Substitutions in a minibinder against a GNAT family acetyltransferase

The target was a GNAT family N-acetyltransferase from Rhodobacterales.

Target sequence: MGAIETILSWPDSRPDTPELRPFGTGDPGRGDLGWVVQRHGDLYGAREGYDIRFEALVARILSDFVARDAGPRDRGWILQTGDMRLGCIFVVAEDDTTARLRLLLLEPFARGRGLGEKLLSTALAHARAAGFERMVLWTHAGLPEACGLYRKAGFRLLSSTPGEAFGQMMEDQEWELSLA

Starting binder sequence: MNLEDLSREEKKDLLIDFMNEFADAFEELMEERGIDPRSEEGKELISLKFEVVKIFDEIWEELEAAQ

Folding the sequences together gives this model.
């Protein structure tokens, strides 16, 4: 009786389920801005060799997002499990018909679990519900898994241009998805 | 496995799997060898990564055009 019941009642046998919440809400909603900036700086610094100017750009984007009291069509999300942040994604109105996807990040240890797809599908569902006709994104082509994610979601590559920024070589890419 | 027997969607899924495996392998190589991405060697490897991504993009476009 005892051993089987003890095993069956073991409280930590359930997996944690990652959840999405609005950027800047919940616990630990304070610190979201800093976390997004720091993780972009660290990950892209370590993986791509970007210098502090990239981190500064991310900080400016987020500061503007917060300060403009993002309109009813703008949204940001944090993906987390328990108190641990795993990723983020943002959608901002570029004009009346176009949404722009910003700052998609997923922690390396959270990859391979469909969570990038979860982040992107959430942003797309919002953009459709908000009445946008298309979504665009701009990226530096240093993350093959991100390109695969965009392709699987139906994005098309519009342009790819060699460049240099943040002390590093890059491939500036523009991607587009029709939401109609 | 005979690639000609795979559907277009199966080929696209396989390509995505290769892109993910390539990303993981490249990141691991840089870390294991202690290669600074800002060094001359690191910049050469990152440039090679861009060339591989372009090959994936070309294959993807061919699969789309076969429609």
């Amino acid at each position: 009786m005892g051993a089987i019941e003890t095993i069956l009642s073991w409280p930590d046998s359930r997996p944690d389920t990652p959840e999405l919440r609005p950027f800047g809400t919940g616990d630990p909603g304070r610190g979201d801005l800093g976390w997004v900036v720091q993780r972009h700086g660290d990950l892209y610094g370590a993986r791509e060799g970007y210098d502090i100017r990239f981190e500064a750009l991310v900080a400016r984007i987020l500061s503007d997002f917060v300060a403009r009291d993002a309109g009813p069509r703008d949204r940001g999300w944090i993906l987390q499990t328990g108190d641990m942040r795993l990723g983020c994604i943002f959608v901002v109105a570029e004009d009346d018909t176009t949404a722009r996807l910003r700052l998609l990040l997923l922690e390396p240890f959270a990859r391979g679990r469909g969570l990038g797809e979860k982040l992107l599908s959430t942003a797309l569902a919002h953009a459709r519900a908000a009445g946008f006709e298309r979504m665009v994104l701009w990226t530096h082509a240093g993350l093959p898994e991100a390109c695969g994610l965009y392709r699987k979601a139906g994005f098309r590559l519009l342009s790819s241009t060699p460049g240099e920024a943040f002390g590093q070589m890059m491939e500036d890419q523009e991607w587009e998805l029709s939401l109609a | 496995m005979n690639l000609e027997d795979l559907s277009r969607e199966e080929k696209k899924d396989l390509l995505i799997d290769f892109m993910n495996e390539f990303a993981d392998a490249f990141e691991e190589l840089m870390e294991e060898r202690g290669i600074d991405p800002r060094s001359e060697e690191g910049k050469e490897l990152i440039s090679l990564k861009f060339e591989v991504v372009k090959i994936f993009d070309e294959i993807w476009e061919e699969l789309e055009a076969a429609q």

All structures and binding effects here were computed, not measured.

The first variant changed binder lysine 49, in the second helix, to arginine. The lysine had formed a salt bridge with target Glu48, hydrogen-bonded to the Gly142 backbone and touched Pro144. The variant was predicted to bind far more tightly. Arginine kept the Glu48 and Pro144 contacts and bonded to the Ala141 backbone instead. Its broad guanidinium group may have linked these partners better, despite the target's positive Arg47 nearby. The substitution was carried forward.

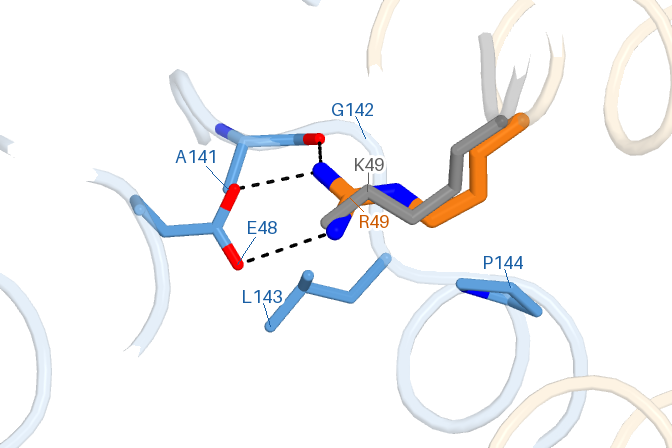
Lysine 49 (gray) to arginine (orange), with target residues in blue, including Glu48, Ala141 and Pro144. Dashes in these pictures mark polar contacts in a single prediction; only those that persist from model to model count as bonds in the text.

Next came alanine 23 to histidine, proline 37 to glutamine and glutamate 61 to glutamine. The alanine, in the first helix, had rested against target Pro144 and Glu145; the loop proline had lain along Arg47 to Gly49; and the glutamate had paired with Arg151. Predicted binding was far weaker than for the best design so far. No reliable complex emerged, and no single substitution could be blamed.

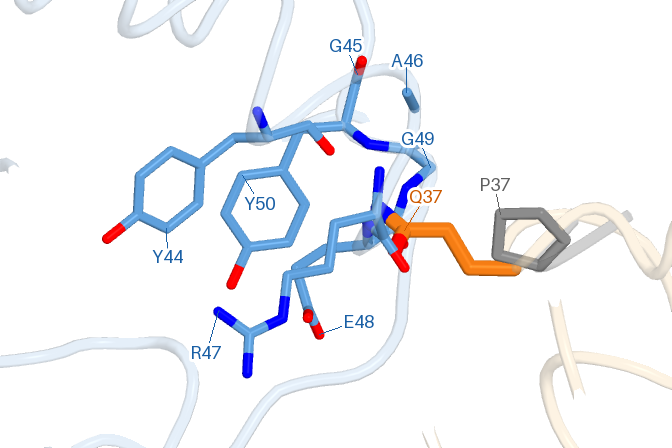
Proline 37 to glutamine, overlaid on the earlier pose near target Arg47, Glu48 and Gly49.

Another variant combined methionine 19 to tyrosine, glutamate 27 to glutamine and arginine 49 to glycine. The methionine had touched target Pro144, Cys147 and Gly148, while the glutamate had paired with Arg47 and Arg111, and the arginine with Glu48. It was predicted to bind much more weakly and could not be placed with confidence. Removing both charged side chains plausibly contributed.

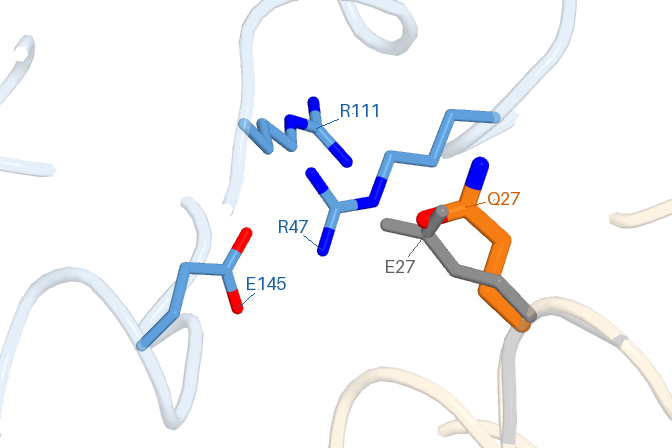
Glutamate 27 to glutamine, overlaid on the earlier pose near target Arg47, Arg111 and Glu145.

Valine 53 to threonine altered a second-helix residue that sat against target Pro144 and Cys147. This alone left the binder predicted to bind far more weakly, with its position uncertain. Threonine replaces a methyl with a hydroxyl, which in these surroundings may have been buried without a partner.

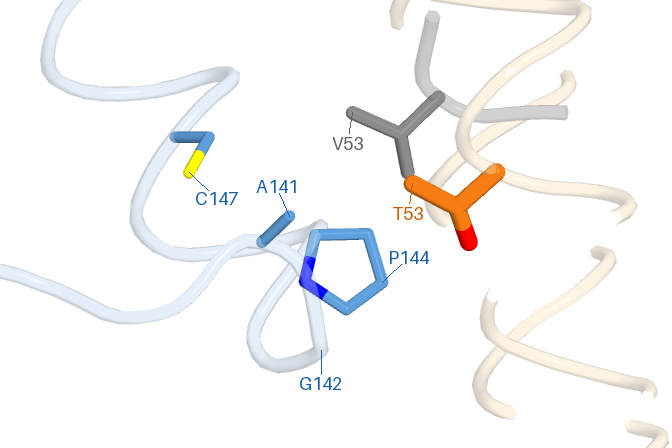
Valine 53 to threonine, beside target Pro144 and Cys147.

Alanine 23 to threonine, proline 37 to glutamate and arginine 49 to phenylalanine together changed residues touching target Pro144 and Glu48. Much weaker binding was predicted, without a dependable pose. Phenylalanine cannot supply arginine's salt bridge or side-chain hydrogen bond, though the other substitutions could also have mattered.

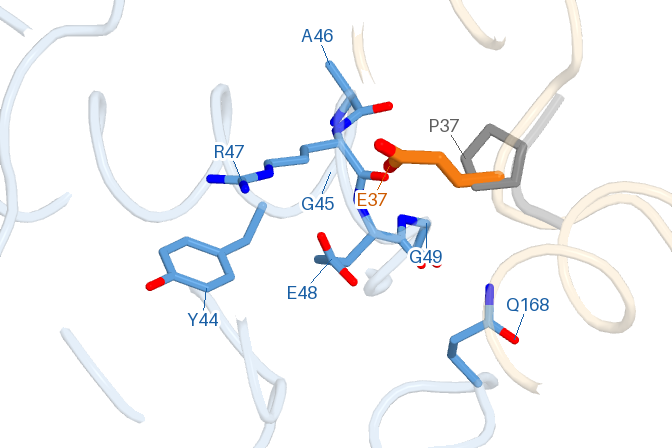
Proline 37 to glutamate, overlaid on the earlier pose near target Arg47, Glu48 and Gln168.

In the binder's loop, arginine 38 to glutamine replaced a residue leaning on target Gly49. Predicted binding was essentially unchanged. The glutamine hydrogen-bonded to the backbones of target Gly49 and Gly167, perhaps gaining only what it gave up in bonds to water. The substitution was not kept.

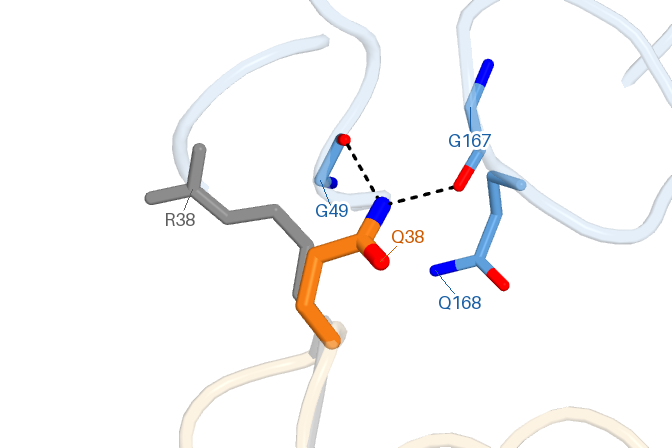
Arginine 38 to glutamine, beside target Gly49, Gly167 and Gln168.

Alanine 23 to tyrosine put a ring where a methyl had met target Pro144 and Glu145. The binder was expected to bind far more weakly, and its new contacts could not be established. There was probably too little room for so large a side chain.

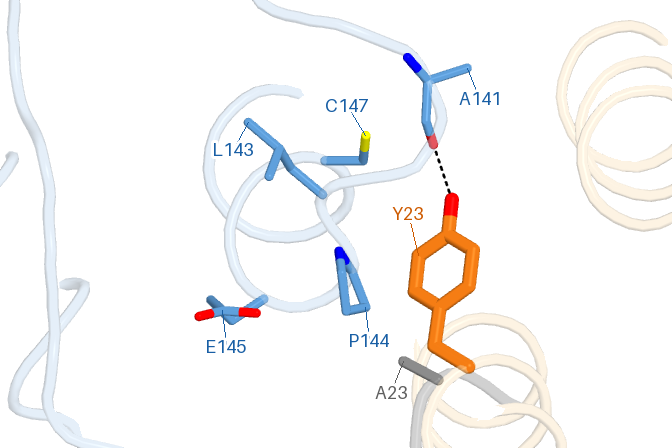
Alanine 23 to tyrosine, beside target Pro144 and Glu145.

Asparagine 20 to alanine shortened a first-helix residue that only grazed target Glu145. This variant was predicted to bind more weakly. Alanine grazed the same residue, so the contacts did not explain the loss.

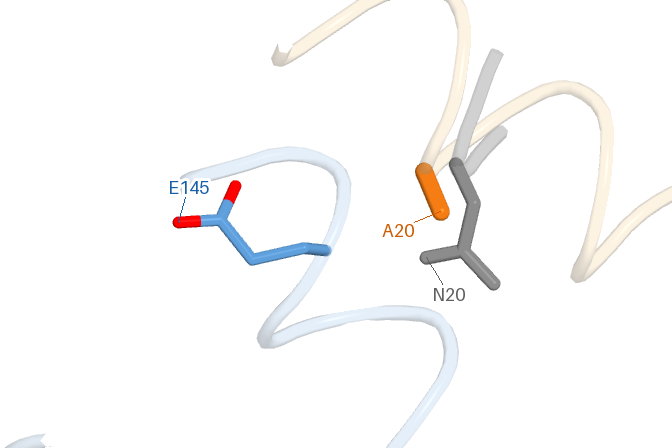
Asparagine 20 to alanine, near target Glu145.

Asparagine 20 to histidine was then joined by proline 37 to lysine and aspartate 57 to glutamate. The old residues had respectively brushed target Glu145, lain along Arg47 to Gly49 and paired with Arg151. Modeled binding weakened greatly. Histidine touched Glu145, lysine bonded to the Arg47 backbone but left Glu48 and Gly49, and glutamate traded Arg151 for a hydrogen bond to Gln173. Binder Glu27 also lost target Arg111. These losses apparently outweighed the gains, which included a salt bridge from binder Asp13 to target Lys152.

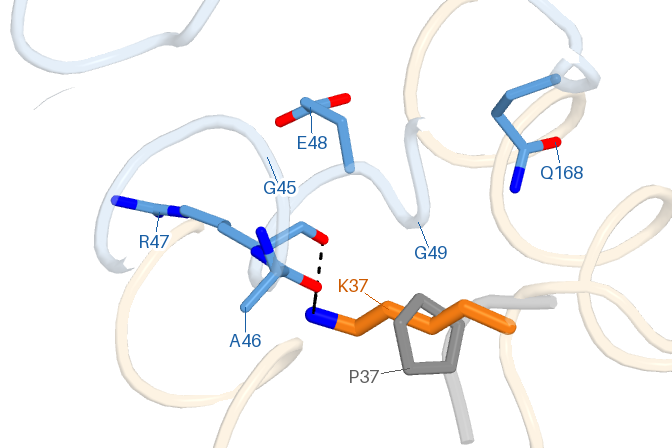
Proline 37 to lysine, beside target Arg47, Glu48 and Gln168.

The next variant carried phenylalanine 22 to isoleucine, proline 37 to arginine and phenylalanine 50 to histidine. Binder Phe22 had touched target Pro144, Pro37 the stretch around Glu48, and Phe50 the strand from Met169 to Glu171. The prediction was for much weaker binding, with no trustworthy placement. Lost nonpolar contact or a looser loop could have been responsible.

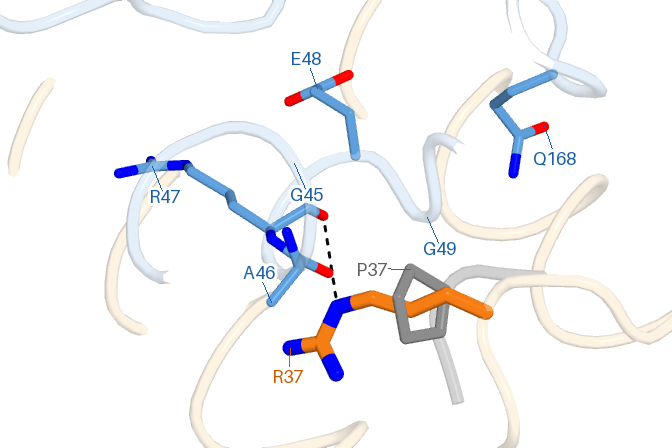
Proline 37 to arginine, beside target Arg47, Glu48 and Gly49.

Lysine 43 to threonine, valine 53 to tryptophan and tryptophan 60 to arginine all fell in the second helix. The lysine had touched target Gln168, the valine Pro144 and Cys147, and the tryptophan Arg151. This combination was predicted to bind far more weakly and gave no convincing complex. Crowding at position 53 and repulsion from target Arg151 were possible causes.

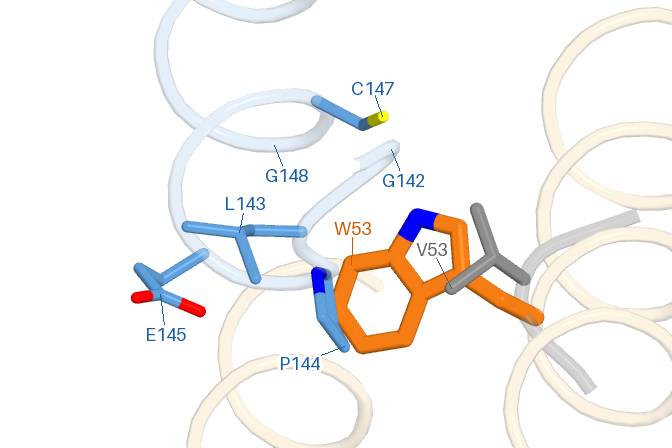
Valine 53 to tryptophan, overlaid on the earlier pose near target Pro144 and Cys147.

Three acidic residues changed next: glutamate 27 to aspartate, aspartate 57 to leucine and glutamate 61 to aspartate. The first had paired with target Arg47 and Arg111 while lying near Glu145, and the others had both paired with Arg151. The variant was predicted to bind more tightly and became the best design so far. Binder Asp27 kept its bridge to Arg47, losing Arg111 but escaping the like charge of Glu145. Binder Asp61 still paired with Arg151, while Leu57 settled against that arginine and target Trp175. Exchanging a possibly redundant charge for nonpolar contact may have helped, but none of the three was tested alone.

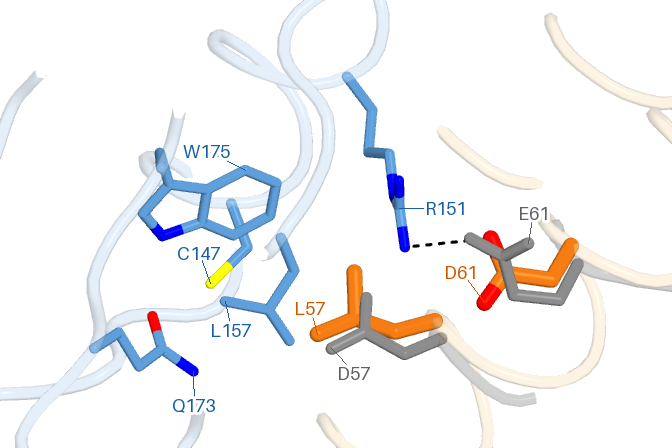
Aspartate 57 to leucine and glutamate 61 to aspartate, beside target Arg151 and Trp175.

Onto that design went methionine 19 to isoleucine, arginine 38 to asparagine and phenylalanine 50 to tryptophan. The originals had contacted the target around Cys147, at Gly49, and at Met170 and Glu171, respectively. Predicted binding fell sharply. The binder took a different pose, with Ile19 and Trp50 against target Phe109 and Asn38 lacking a consistent partner, suggesting that the combination fitted the original site poorly.

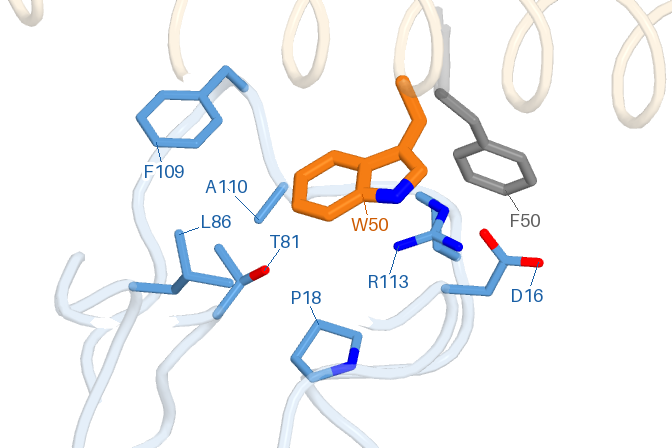
Phenylalanine 50 to tryptophan, with the binders superimposed near target Pro18, Leu86 and Phe109.

Lysine 43 to aspartate, serine 47 to aspartate and aspartate 61 to tryptophan followed. The lysine had touched target Gln168 and Met169, the serine Met169, and the aspartate Arg151. The result was expected to bind much more weakly. The pose shifted, pairing binder Asp47 with target Arg113 and setting Trp61 against target Asp16 and Thr81. Losing the remaining salt bridge to Arg151 may have undermined the original arrangement.

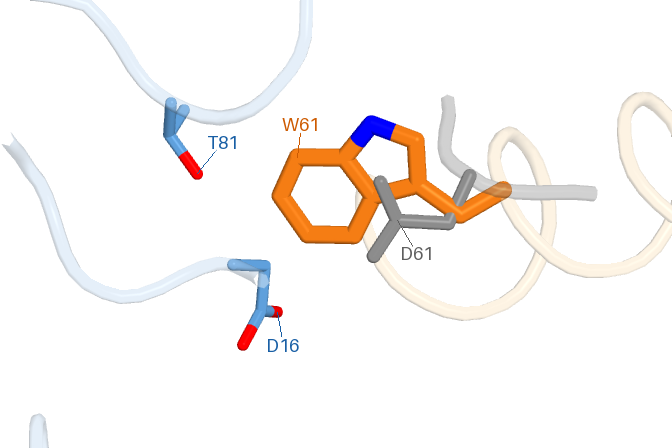
Aspartate 61 to tryptophan, with the binders superimposed near target Asp16 and Thr81.

Phenylalanine 22 to tryptophan, arginine 49 to tyrosine and lysine 54 to aspartate replaced one residue touching target Pro144 and two that paired with Glu48 and Glu171. Far weaker binding was predicted, and the pose was unresolved. Both target glutamates presumably lost their partners, with Glu171 now facing a like charge.

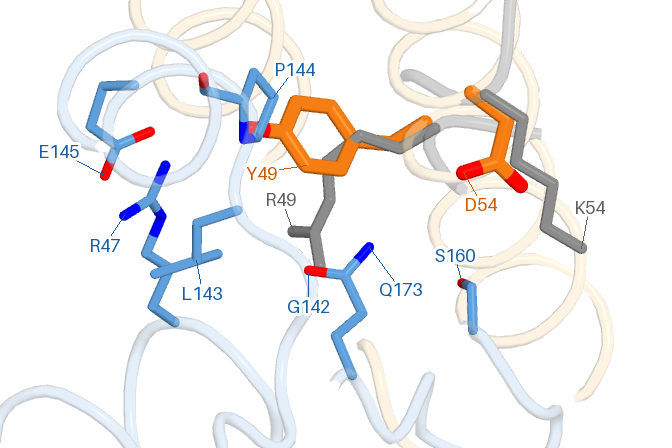
Arginine 49 to tyrosine and lysine 54 to aspartate, overlaid on the earlier pose near target Arg47, Pro144 and Gln173.

Alanine 23 to glycine was combined with phenylalanine 50 to histidine and valine 53 to threonine. The alanine had met target Pro144 and Glu145, the phenylalanine Met170 and Glu171, and the valine Pro144 and Cys147. This variant was predicted to bind more tightly, and all three substitutions were kept. Histidine retained the ring's contacts and added a hydrogen bond to the target's Ala141 backbone, threonine kept valine's partners, and glycine only skimmed the surface. Binder Ile46 also gained contact with target Glu48, and Leu57 with Cys147. Because threonine alone had been very costly, its effect evidently depended on its neighbors. Glycine or histidine may have helped accommodate it, as might the substitutions adopted in between.

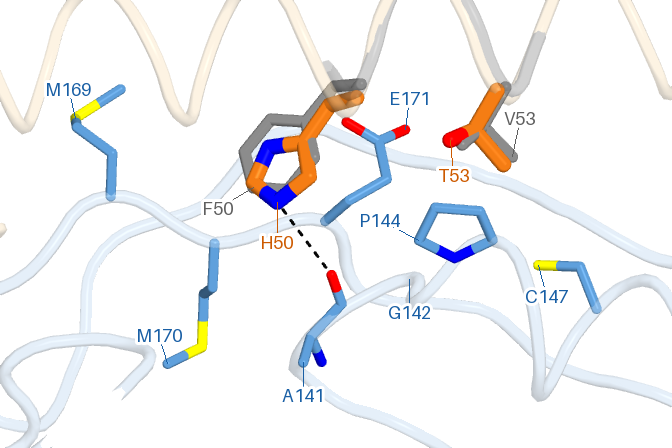
Phenylalanine 50 to histidine and valine 53 to threonine, beside target Ala141, Pro144, Cys147 and Met170.

That variant was the best overall, predicted to bind far more tightly than the starting design through a confidently modeled interface.

Final binder sequence: MNLEDLSREEKKDLLIDFMNEFGDAFDELMEERGIDPRSEEGKELISLRHEVTKIFLEIWDELEAAQ

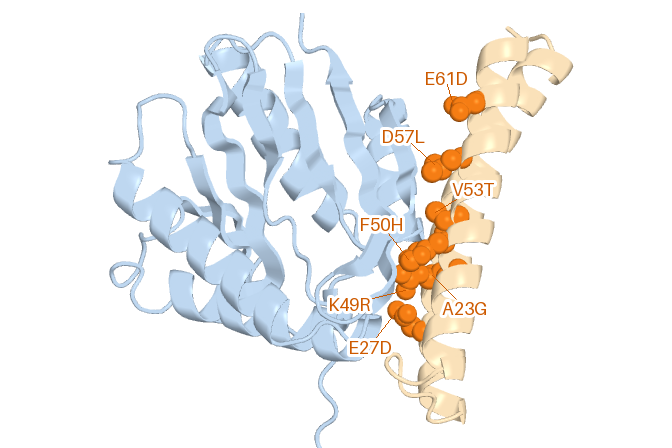
The whole final complex, with the target pale blue, the binder pale orange and substituted side chains as orange spheres.

For this target, the predictions favored a close, largely nonpolar fit around Pro144, Cys147 and Gly148, supplied by binder Ile16, Met19 and Phe22, with a tiny residue at 23 and a compact one at 53. Threonine at 53 and histidine at 50 were favored only in the final combination. Around this center, they favored binder Arg49 reaching target Glu48 and Ala141, the one gain traced to a single substitution. The best design also had acids at 27 and 61 facing target Arg47 and Arg151, lysine at 54 facing Glu171, nonpolar side chains at 57 and 60 against Arg151, and proline at 37 in the loop.

The predictions argued against bulk at binder position 23 and alanine at 20. Less certainly, since these came only in combinations, they disfavored replacing Pro37 or Arg49, placing tryptophan at 50 or 53, and removing or reversing the charges at 27, 54 and 61.